Reading a nanobody interface, one mutation at a time

Our target is an immunity protein 35 domain-containing protein from the bacterial family Pseudonocardiaceae. The site we are looking at combines strands, neighboring loops and a little helix, and offers both hydrophobic and charged side chains.

The target sequence, which may be one domain of the protein: MNQQLTDDLRNVDFTTLVSRFVTDQAPRVFAVVVEYGEQTDAEIIGWGMELPCGAYMVTTDGRNQYVLTEPEHALRYVHSRTNTTPHLVWATPNPDK

The starting binder, a nanobody of 122 residues: QVQLQESGGGLVQAGGSLRLSCAVSGSTFRIRRGDWYRQAPGKQRELVASLSGIGLTKYADSVKGRFTITRDNAKNTVYLQMNSLKPEDTAVYYCHAALGSYGFRPIDEDYWGQGTQVTVSS

Predicted starting complex, target first:
Amino acid sequence: MNQQLTDDLRNVDFTTLVSRFVTDQAPRVFAVVVEYGEQTDAEIIGWGMELPCGAYMVTTDGRNQYVLTEPEHALRYVHSRTNTTPHLVWATPNPDK
Amino acid sequence: QVQLQESGGGLVQAGGSLRLSCAVSGSTFRIRRGDWYRQAPGKQRELVASLSGIGLTKYADSVKGRFTITRDNAKNTVYLQMNSLKPEDTAVYYCHAALGSYGFRPIDEDYWGQGTQVTVSS
Repeated sequence: MNQQLTDDLRNVDFTTLVSRFVTDQAPRVFAVVVEYGEQTDAEIIGWGMELPCGAYMVTTDGRNQYVLTEPEHALRYVHSRTNTTPHLVWATPNPDK
Repeated sequence: QVQLQESGGGLVQAGGSLRLSCAVSGSTFRIRRGDWYRQAPGKQRELVASLSGIGLTKYADSVKGRFTITRDNAKNTVYLQMNSLKPEDTAVYYCHAALGSYGFRPIDEDYWGQGTQVTVSS
């Protein structure tokens, strides 16, 4: 039934196929960024990835990890501080942009 | 306790070069913004160079083109490369830094080093 597709796949290097498979399914990556002041300075304080059922993130120092219902909940974990503003910033393009 | 430690100062002839280093001791905190100030005898302390956490640099007009501020994140160290030194560059040089966050806890405090002497002879 799928013999033509099977023959085509056998002509492609397996390592190349695995790389395409991984690339096609790579999760979107986001950063948790703190803005200091108003457009003065910023710091990446965490990294995360979107998963089918939520998200996972880790602080840049590796000390803390979080499992989230959705990526936007990441900002709830950033401590309040005068003159700071947390942001969720996607490192990969959003298809809807 | 967080302390900034400068090194690399000394005596050099005019036209020479020095590289100052500023490192954090007694802490796991990262340098976010690093600045260099200097103070010559009888003068007010002045900003020489600044490097923000996002990589923006600023220089005093008197040092532009001769001094370069950089950062090595792996060593948690800020550098001031000083080339084409002149006798008027003679001063005590101070590191001034804002530290980065601890985990998801932002830090809004700045620290000063104790200073390192730079002397440029004719």

Numbering runs sequentially along each chain, with no antibody scheme. Every structure and binding change here is computed by a prediction model, and none is measured.

At the start, the binder's CDR1 and CDR2 loops meet the target around Asp41. CDR3 runs past the target's Glu43 and Asp61 and reaches a largely hydrophobic patch that includes Ile45, Tyr66, Tyr77 and Val78.

Trial 1. With the starting design as the baseline, mutating Arg33 to Asp in CDR1 sharply lowers predicted affinity. The arginine only grazes the target's Asp41, and the variant has no reliable pose to inspect. We can infer that replacing a positive charge with a negative one beside an aspartate is costly, even where direct contact is light.

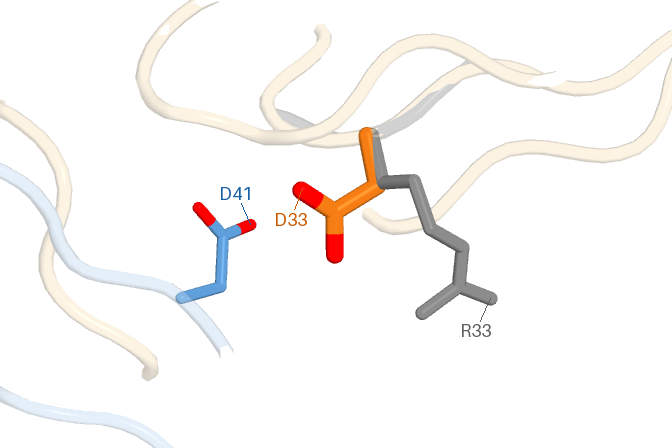
Arg33 to Asp, laid onto the earlier pose beside Asp41, with the old side chain gray, the new one orange and the target's residues blue. These views use one predicted model apiece and draw its polar contacts as dashes; the description keeps to bonds found in a majority of the models.

Trial 2. Next door, we try Arg32 to Ser, and the predicted verdict is a heavy loss. The binder's arginine lies against the target's Tyr36 and forms a salt bridge with Asp41. The model cannot place the variant with confidence, plausibly because serine has neither the reach nor the charge for those jobs.

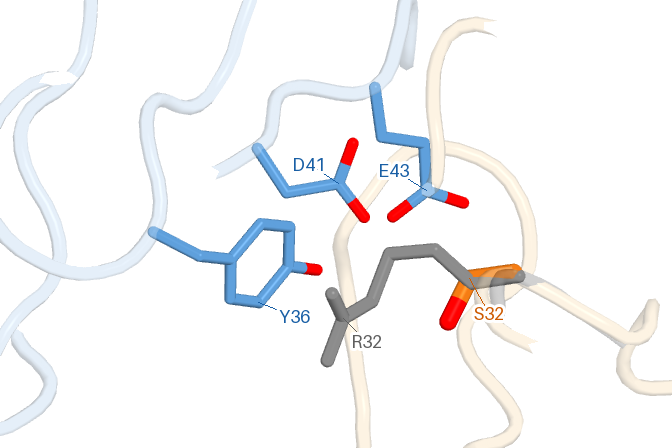
Arg32 to Ser, laid onto the earlier pose, with the target's Tyr36, Asp41 and Glu43.

Trial 3. Arg32 to His in the binder, compared with the best design so far, produces much looser predicted binding. Again no dependable pose emerges. Histidine could in principle stack on the target's Tyr36, but it is shorter than arginine and mostly neutral, which likely makes it a poor partner for Asp41.

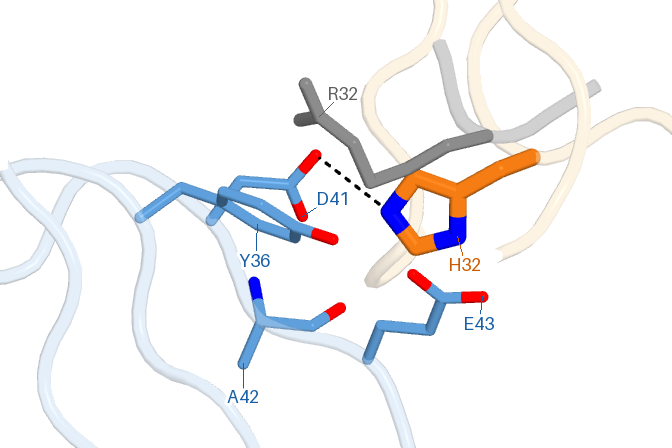
Arg32 to His, with the target's Tyr36, Asp41, Ala42 and Glu43.

Trial 4. Changing Phe104 to Leu in CDR3 leaves an about equally good binder in the prediction. The phenylalanine nestles among the target's Val32, Ile45, Gly46, Met57, Thr59, Tyr66, Tyr77 and Val78, and makes a backbone-to-backbone hydrogen bond with His79. Leucine keeps that bond and much of the packing, giving up Val32, Gly46 and Met57, while the binder's Pro106 picks up the target's Tyr36. So an aromatic ring seems optional here. With nothing gained overall, phenylalanine stays.

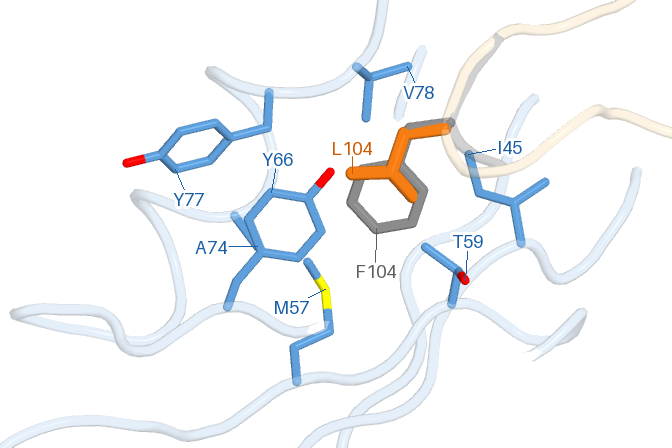
Phe104 to Leu, among target residues including Ile45, Met57, Thr59, Tyr66, Tyr77 and Val78.

Trial 5. Now, when it comes to Gly53 to Arg in CDR2, predicted binding gets far worse. The glycine makes a backbone hydrogen bond to the target's Asp41, and the variant yields no trustworthy pose. A positive charge might look attractive beside that aspartate, but there may be too little room, or the loop may need a backbone shape that glycine adopts most easily.

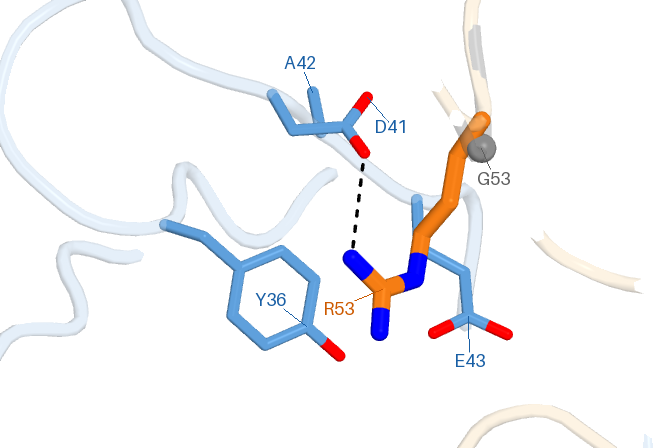
Gly53 to Arg, with the target's Tyr36, Asp41, Ala42 and Glu43.

Trial 6. Gly103 to Ser, in CDR3, is predicted to come out ahead of the best design so far. The glycine's backbone hydrogen bond to the target's Asp61 gives way to glancing contacts with Glu43, Ile45, Thr59 and Asp61. The binder's Tyr102 shifts too, leaving the target's Arg63 to lie against Glu43 and Thr60 and form a backbone hydrogen bond to Glu43. The binder's Ser101 loses one of its bonds to Glu43, and Phe104 loses touch with the target's Gly46. Since the serine itself does so little, it may help by settling the loop differently. We carry Ser103 forward.

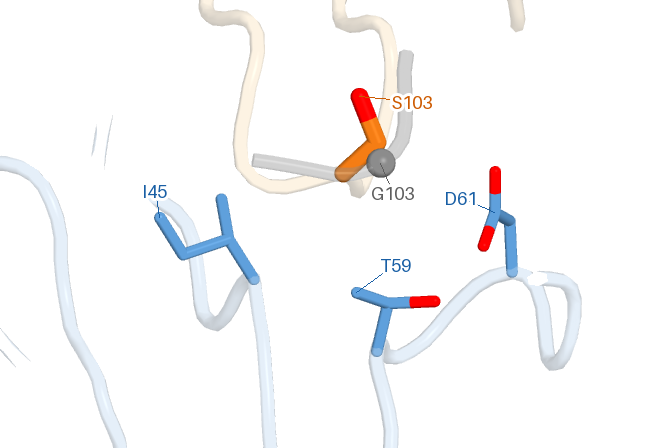
Gly103 to Ser, with the target's Ile45, Thr59 and Asp61.

Trial 7. Against this new baseline, Pro106 to Val in CDR3 keeps predicted affinity about level. Both residues touch the target's Val34 and His79 and make a backbone hydrogen bond to Arg81. Valine trades Val78 for Tyr36, Ser80 and Thr84, and adds a backbone-to-backbone bond with His79. Elsewhere, the binder's Ser101 and Asp108 gain contact with the target's Tyr36, while its Ile107 loses a bond to that residue and its Arg105 comes off the target's His79. The exchanges appear to cancel, and we keep proline.

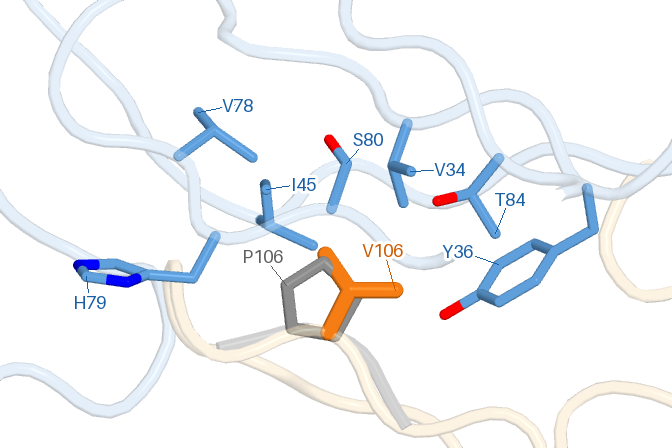
Pro106 to Val, with target residues including Val34, Tyr36, Val78, His79, Ser80 and Thr84.

Trial 8. For Arg32 to Val, the computed verdict is a large loss. In the best design so far, this arginine rests on the target's Tyr36 and Glu43 and pairs with Asp41. With valine, the model finds no convincing pose. Small polar, aromatic and hydrophobic replacements have now fared alike, which suggests that length and positive charge are what this spot rewards.

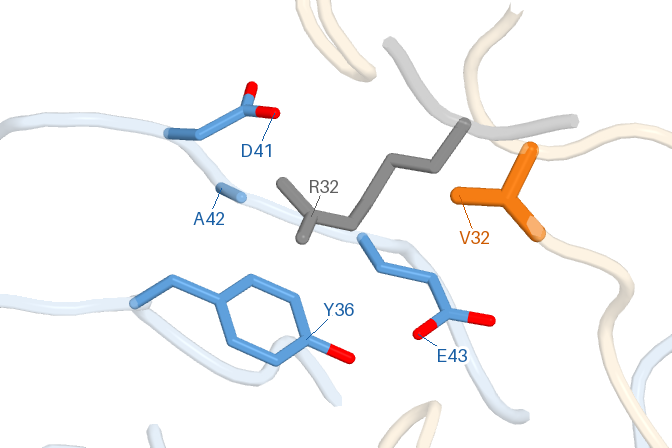
Arg32 to Val, with the target's Tyr36, Asp41, Ala42 and Glu43.

Trial 9. Gly53 to Arg, this time in the binder carrying Ser103, produces far weaker predicted binding than the best design so far. Where glycine makes its backbone bond to the target's Asp41, arginine again leaves the pose uncertain. The change in CDR3 apparently does nothing to accommodate it in CDR2.

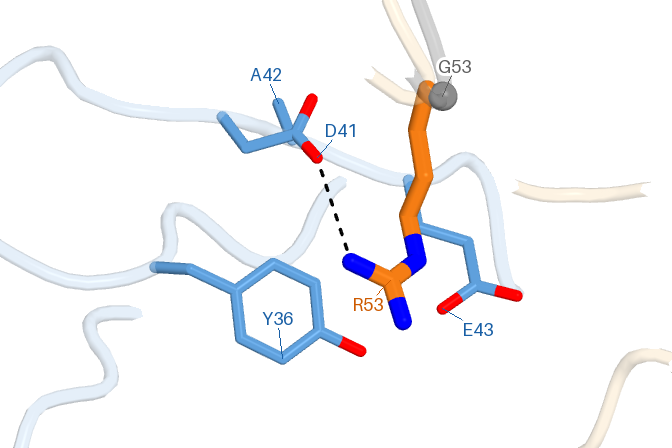
Gly53 to Arg in the Ser103 design, with the target's Tyr36, Asp41, Ala42 and Glu43.

Trial 10. Mutating Phe104 to Ile leaves a much weaker binder, according to the model. The pose shifts, and position 104 loses both the hydrophobic patch and its bond with the target's His79, touching only Asp61. The binder's Tyr102 leaves the target's Glu43, Thr60 and Asp61 for Val34, and its Ser52 and Ile54 settle against the target's Asp41. Isoleucine is the same size as leucine, which was tolerated in the starting design. It branches right beside the backbone, though, and that shape may keep it out of the patch.

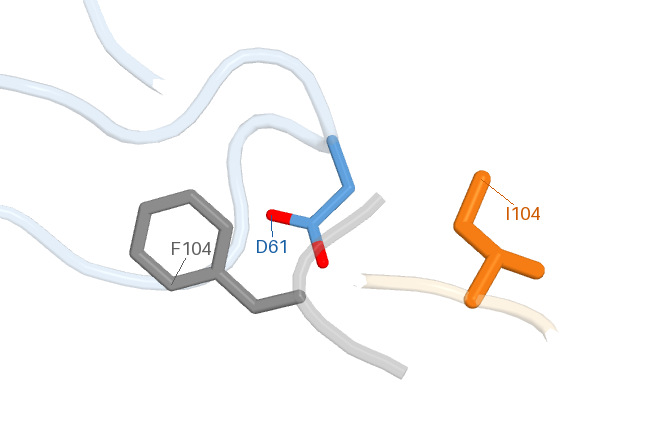
Phe104 to Ile, with the old binder laid onto the new pose and the target's Asp61 drawn.

Trial 11. With Phe104 to Val, predicted binding gets far worse. The binder shifts much as it does with isoleucine, and valine holds no lasting contact with the target, so the phenylalanine's packing and backbone bond both disappear. Valine shares isoleucine's early branch and is shorter still. That supports the idea that this patch selects for shape as well as hydrophobicity.

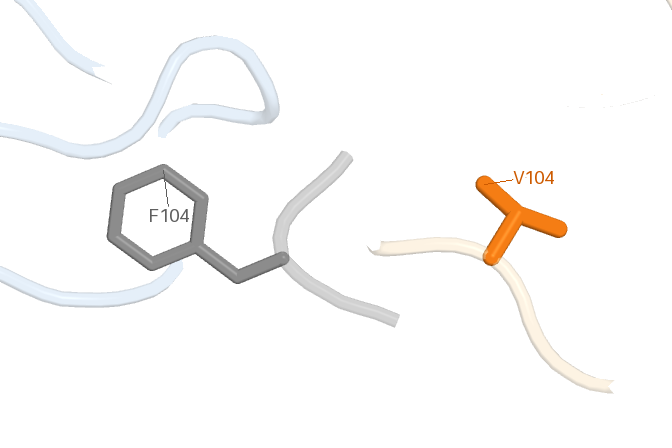
Phe104 to Val, with the old binder laid onto the new pose and no target residue near enough to draw.

Trial 12. Ser101 to Asp, in CDR3, is expected to fall behind the best design so far. Serine makes a backbone hydrogen bond to the target's Glu43, whereas aspartate only brushes Glu43 and Asp61. The binder's Tyr102 gains packing on Asp61 but loses its own bond to Glu43, and its Pro106 slips off the target's Val34 and His79. Repulsion from the two target acids is a likely cause.

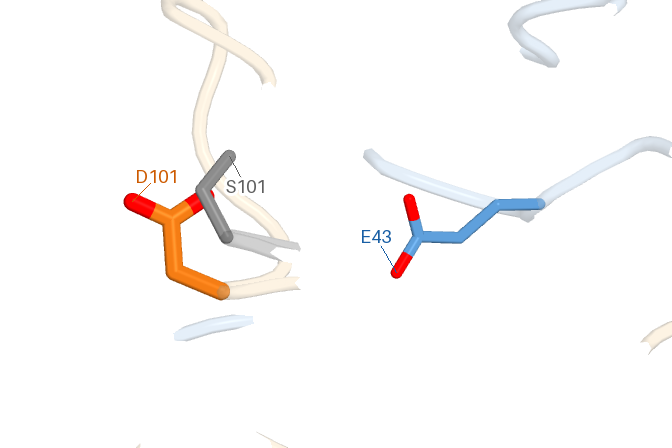
Ser101 to Asp, beside the target's Glu43.

Trial 13. Relative to the best design so far, Tyr102 to Gly in CDR3 raises predicted affinity. The tyrosine's packing on the target's Glu43 and Thr60 is gone, but the backbone bonds to Glu43 and Asp61 survive, and a new backbone-to-backbone bond forms with Thr60. The binder's Arg32 also gains packing against the target's Asp41. Removing the ring probably lets the main chain fit more closely, and that seems to be worth more than the lost contacts. Gly102 is carried forward with Ser103.

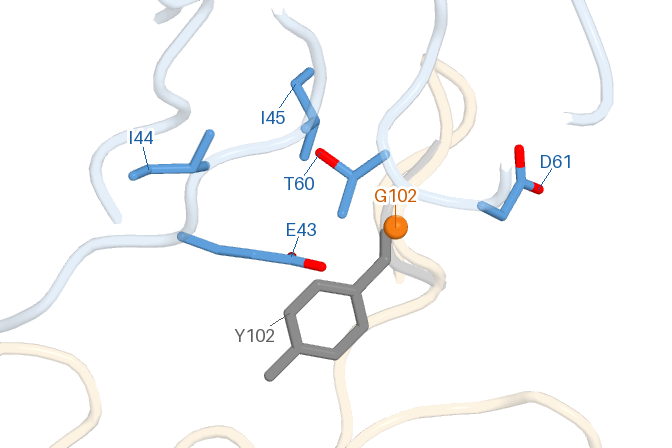
Tyr102 to Gly, with the target's Glu43, Ile44, Ile45, Thr60 and Asp61.

Trial 14. We turn to Gly53 to Met, where the modelled verdict is a steep loss. Methionine retains the backbone bond to the target's Asp41 and even adds packing on Ala42, so the contacts do not explain the result. Taken with arginine, it suggests that this part of CDR2 dislikes a long side chain, charged or not.

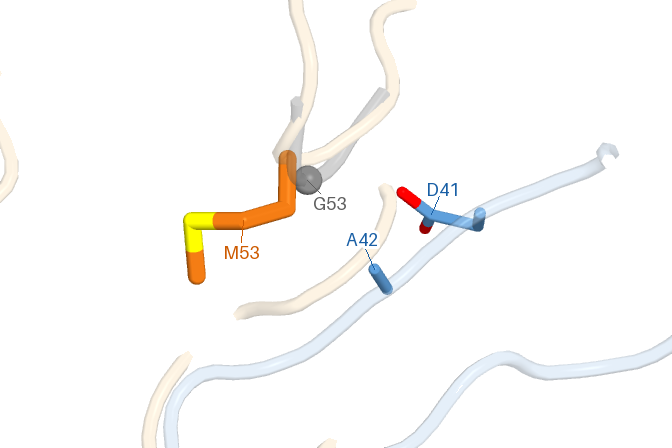
Gly53 to Met, with the target's Asp41 and Ala42.

Trial 15. Gly102 to Glu, compared with the best design so far, produces much looser binding in the model. The glycine's backbone bonds to the target's Glu43, Thr60 and Asp61 vanish, and glutamate just skims Asp61. The binder's Ser101 and Ser103 find new contacts, but its Arg105 and Ile107 lose hydrogen bonds to the target's His79 and Tyr36. Tyrosine managed to keep much of the backbone bonding here, so size alone is an unlikely explanation. Negative charge near the target's acids is the more probable one.

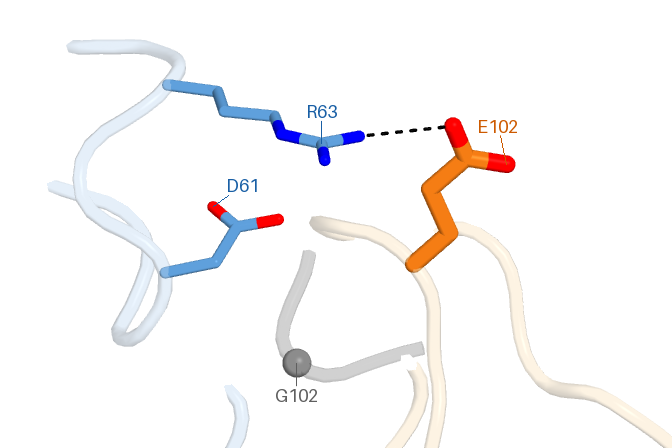
Gly102 to Glu, with the old binder laid onto the new pose and the target's Asp61 and Arg63 drawn.

Trial 16. Swapping Ser103 to Tyr is predicted to leave a far weaker binder. Serine sits lightly by the target's Ile45, Thr59 and Asp61. Tyrosine presses on Thr59 and Asp61, and the binder's Phe104 regains the target's Gly46. These added contacts give no clear reason for the drop, though a bulky ring may strain a stretch of loop that has room for serine or glycine.

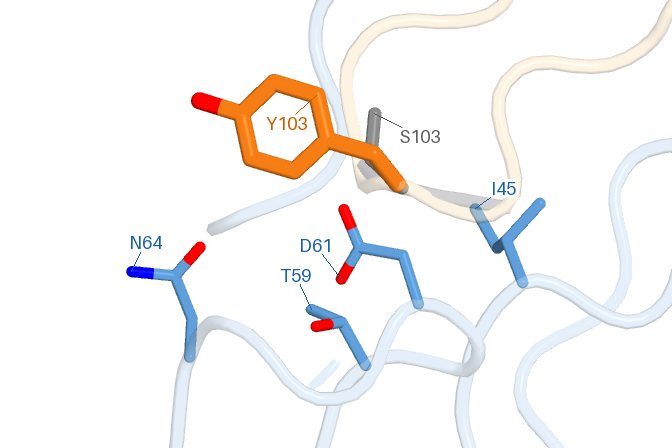
Ser103 to Tyr, with the target's Ile45, Thr59, Asp61 and Asn64.

Trial 17. As for Pro106 to Trp, computed binding gets much worse. Proline lies on the target's Val34 and Val78, while tryptophan keeps Val34 and exchanges Val78 for Tyr36 and Arg81. The binder's Asp108 gains a salt bridge with that arginine, but its Arg105 and Ile107 lose their hydrogen bonds to the target's His79 and Tyr36. Since valine was tolerated here, the large ring plausibly pushes this end of CDR3 out of place.

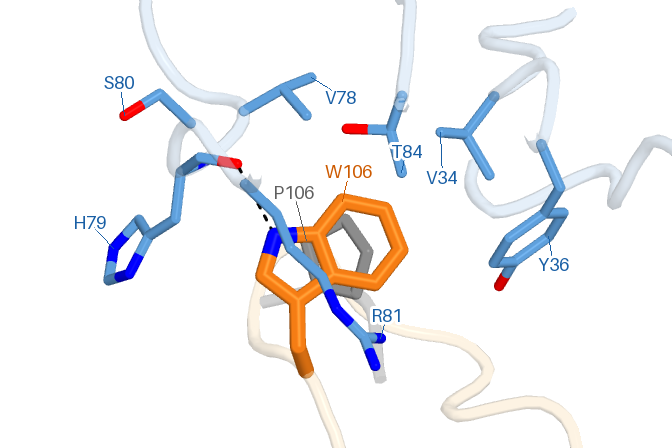
Pro106 to Trp, with target residues including Val34, Tyr36, Val78, His79 and Arg81.

Trial 18. Ile54 to Pro, in CDR2, is predicted to come out roughly level with the best design so far. Isoleucine touches the target's Ala42 and makes a backbone hydrogen bond to Asp41. Proline has no backbone amide hydrogen to donate and loses that bond, but it rests against both residues, which may compensate. We keep isoleucine.

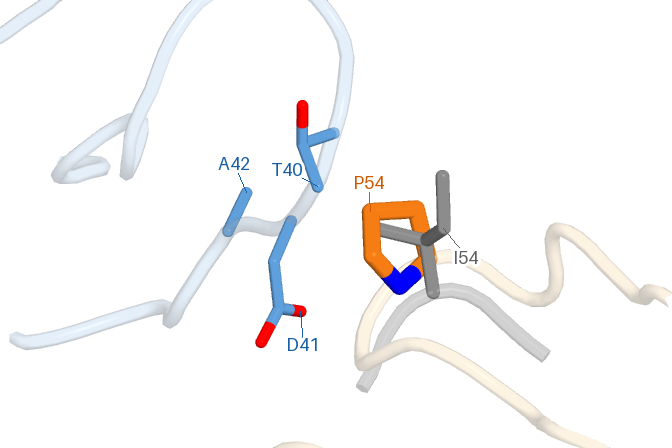
Ile54 to Pro, with the target's Thr40, Asp41 and Ala42.

The best design overall is therefore the one from trial 13, carrying Gly103 to Ser and Tyr102 to Gly. It is predicted to bind far better than the start, with moderate confidence in the modelled interface.

Its sequence: QVQLQESGGGLVQAGGSLRLSCAVSGSTFRIRRGDWYRQAPGKQRELVASLSGIGLTKYADSVKGRFTITRDNAKNTVYLQMNSLKPEDTAVYYCHAALGSGSFRPIDEDYWGQGTQVTVSS

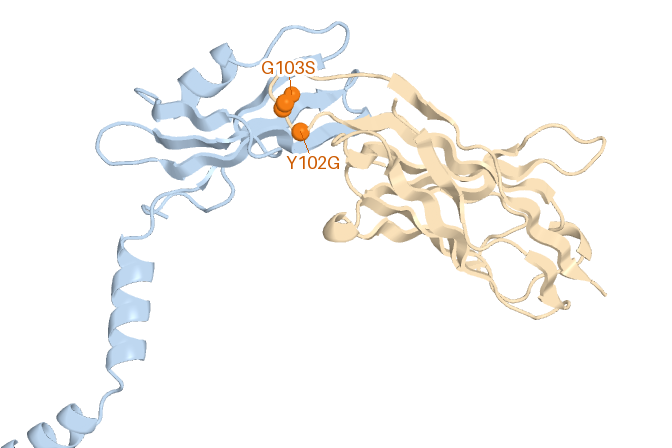
The final complex, with the target pale blue, the binder pale orange and the side chains that differ from the start as orange spheres.

So what does this target want? The predictions favor a hydrophobic anchor at binder position 104, either phenylalanine or, in the one setting tried, leucine. It should reach the target's Ile45, Thr59, Tyr66, Tyr77 and Val78 while its backbone pairs with His79. Around the target's Asp41, they favor arginine at binder position 32, which supplies the salt bridge, with arginine at 33 and glycine at 53. Position 54 accepts isoleucine or proline.

Leading into the anchor, they favor the small binder residues Ser101, Gly102 and Ser103, a stretch whose backbone bonds to the target's Glu43, Thr60 and Asp61. Beyond it, they favor a compact proline or valine at 106 against the target's Val34, with the binder's Arg105 and Ile107 bonding to the target's His79 and Tyr36 in the final model.

They disfavor acidic residues at binder positions 33, 101 and 102, side chains that branch beside the backbone at 104, and bulk at 53, 103 and 106. On this surface, the predictions favor a close-fitting backbone and well-shaped anchors over simply adding contact.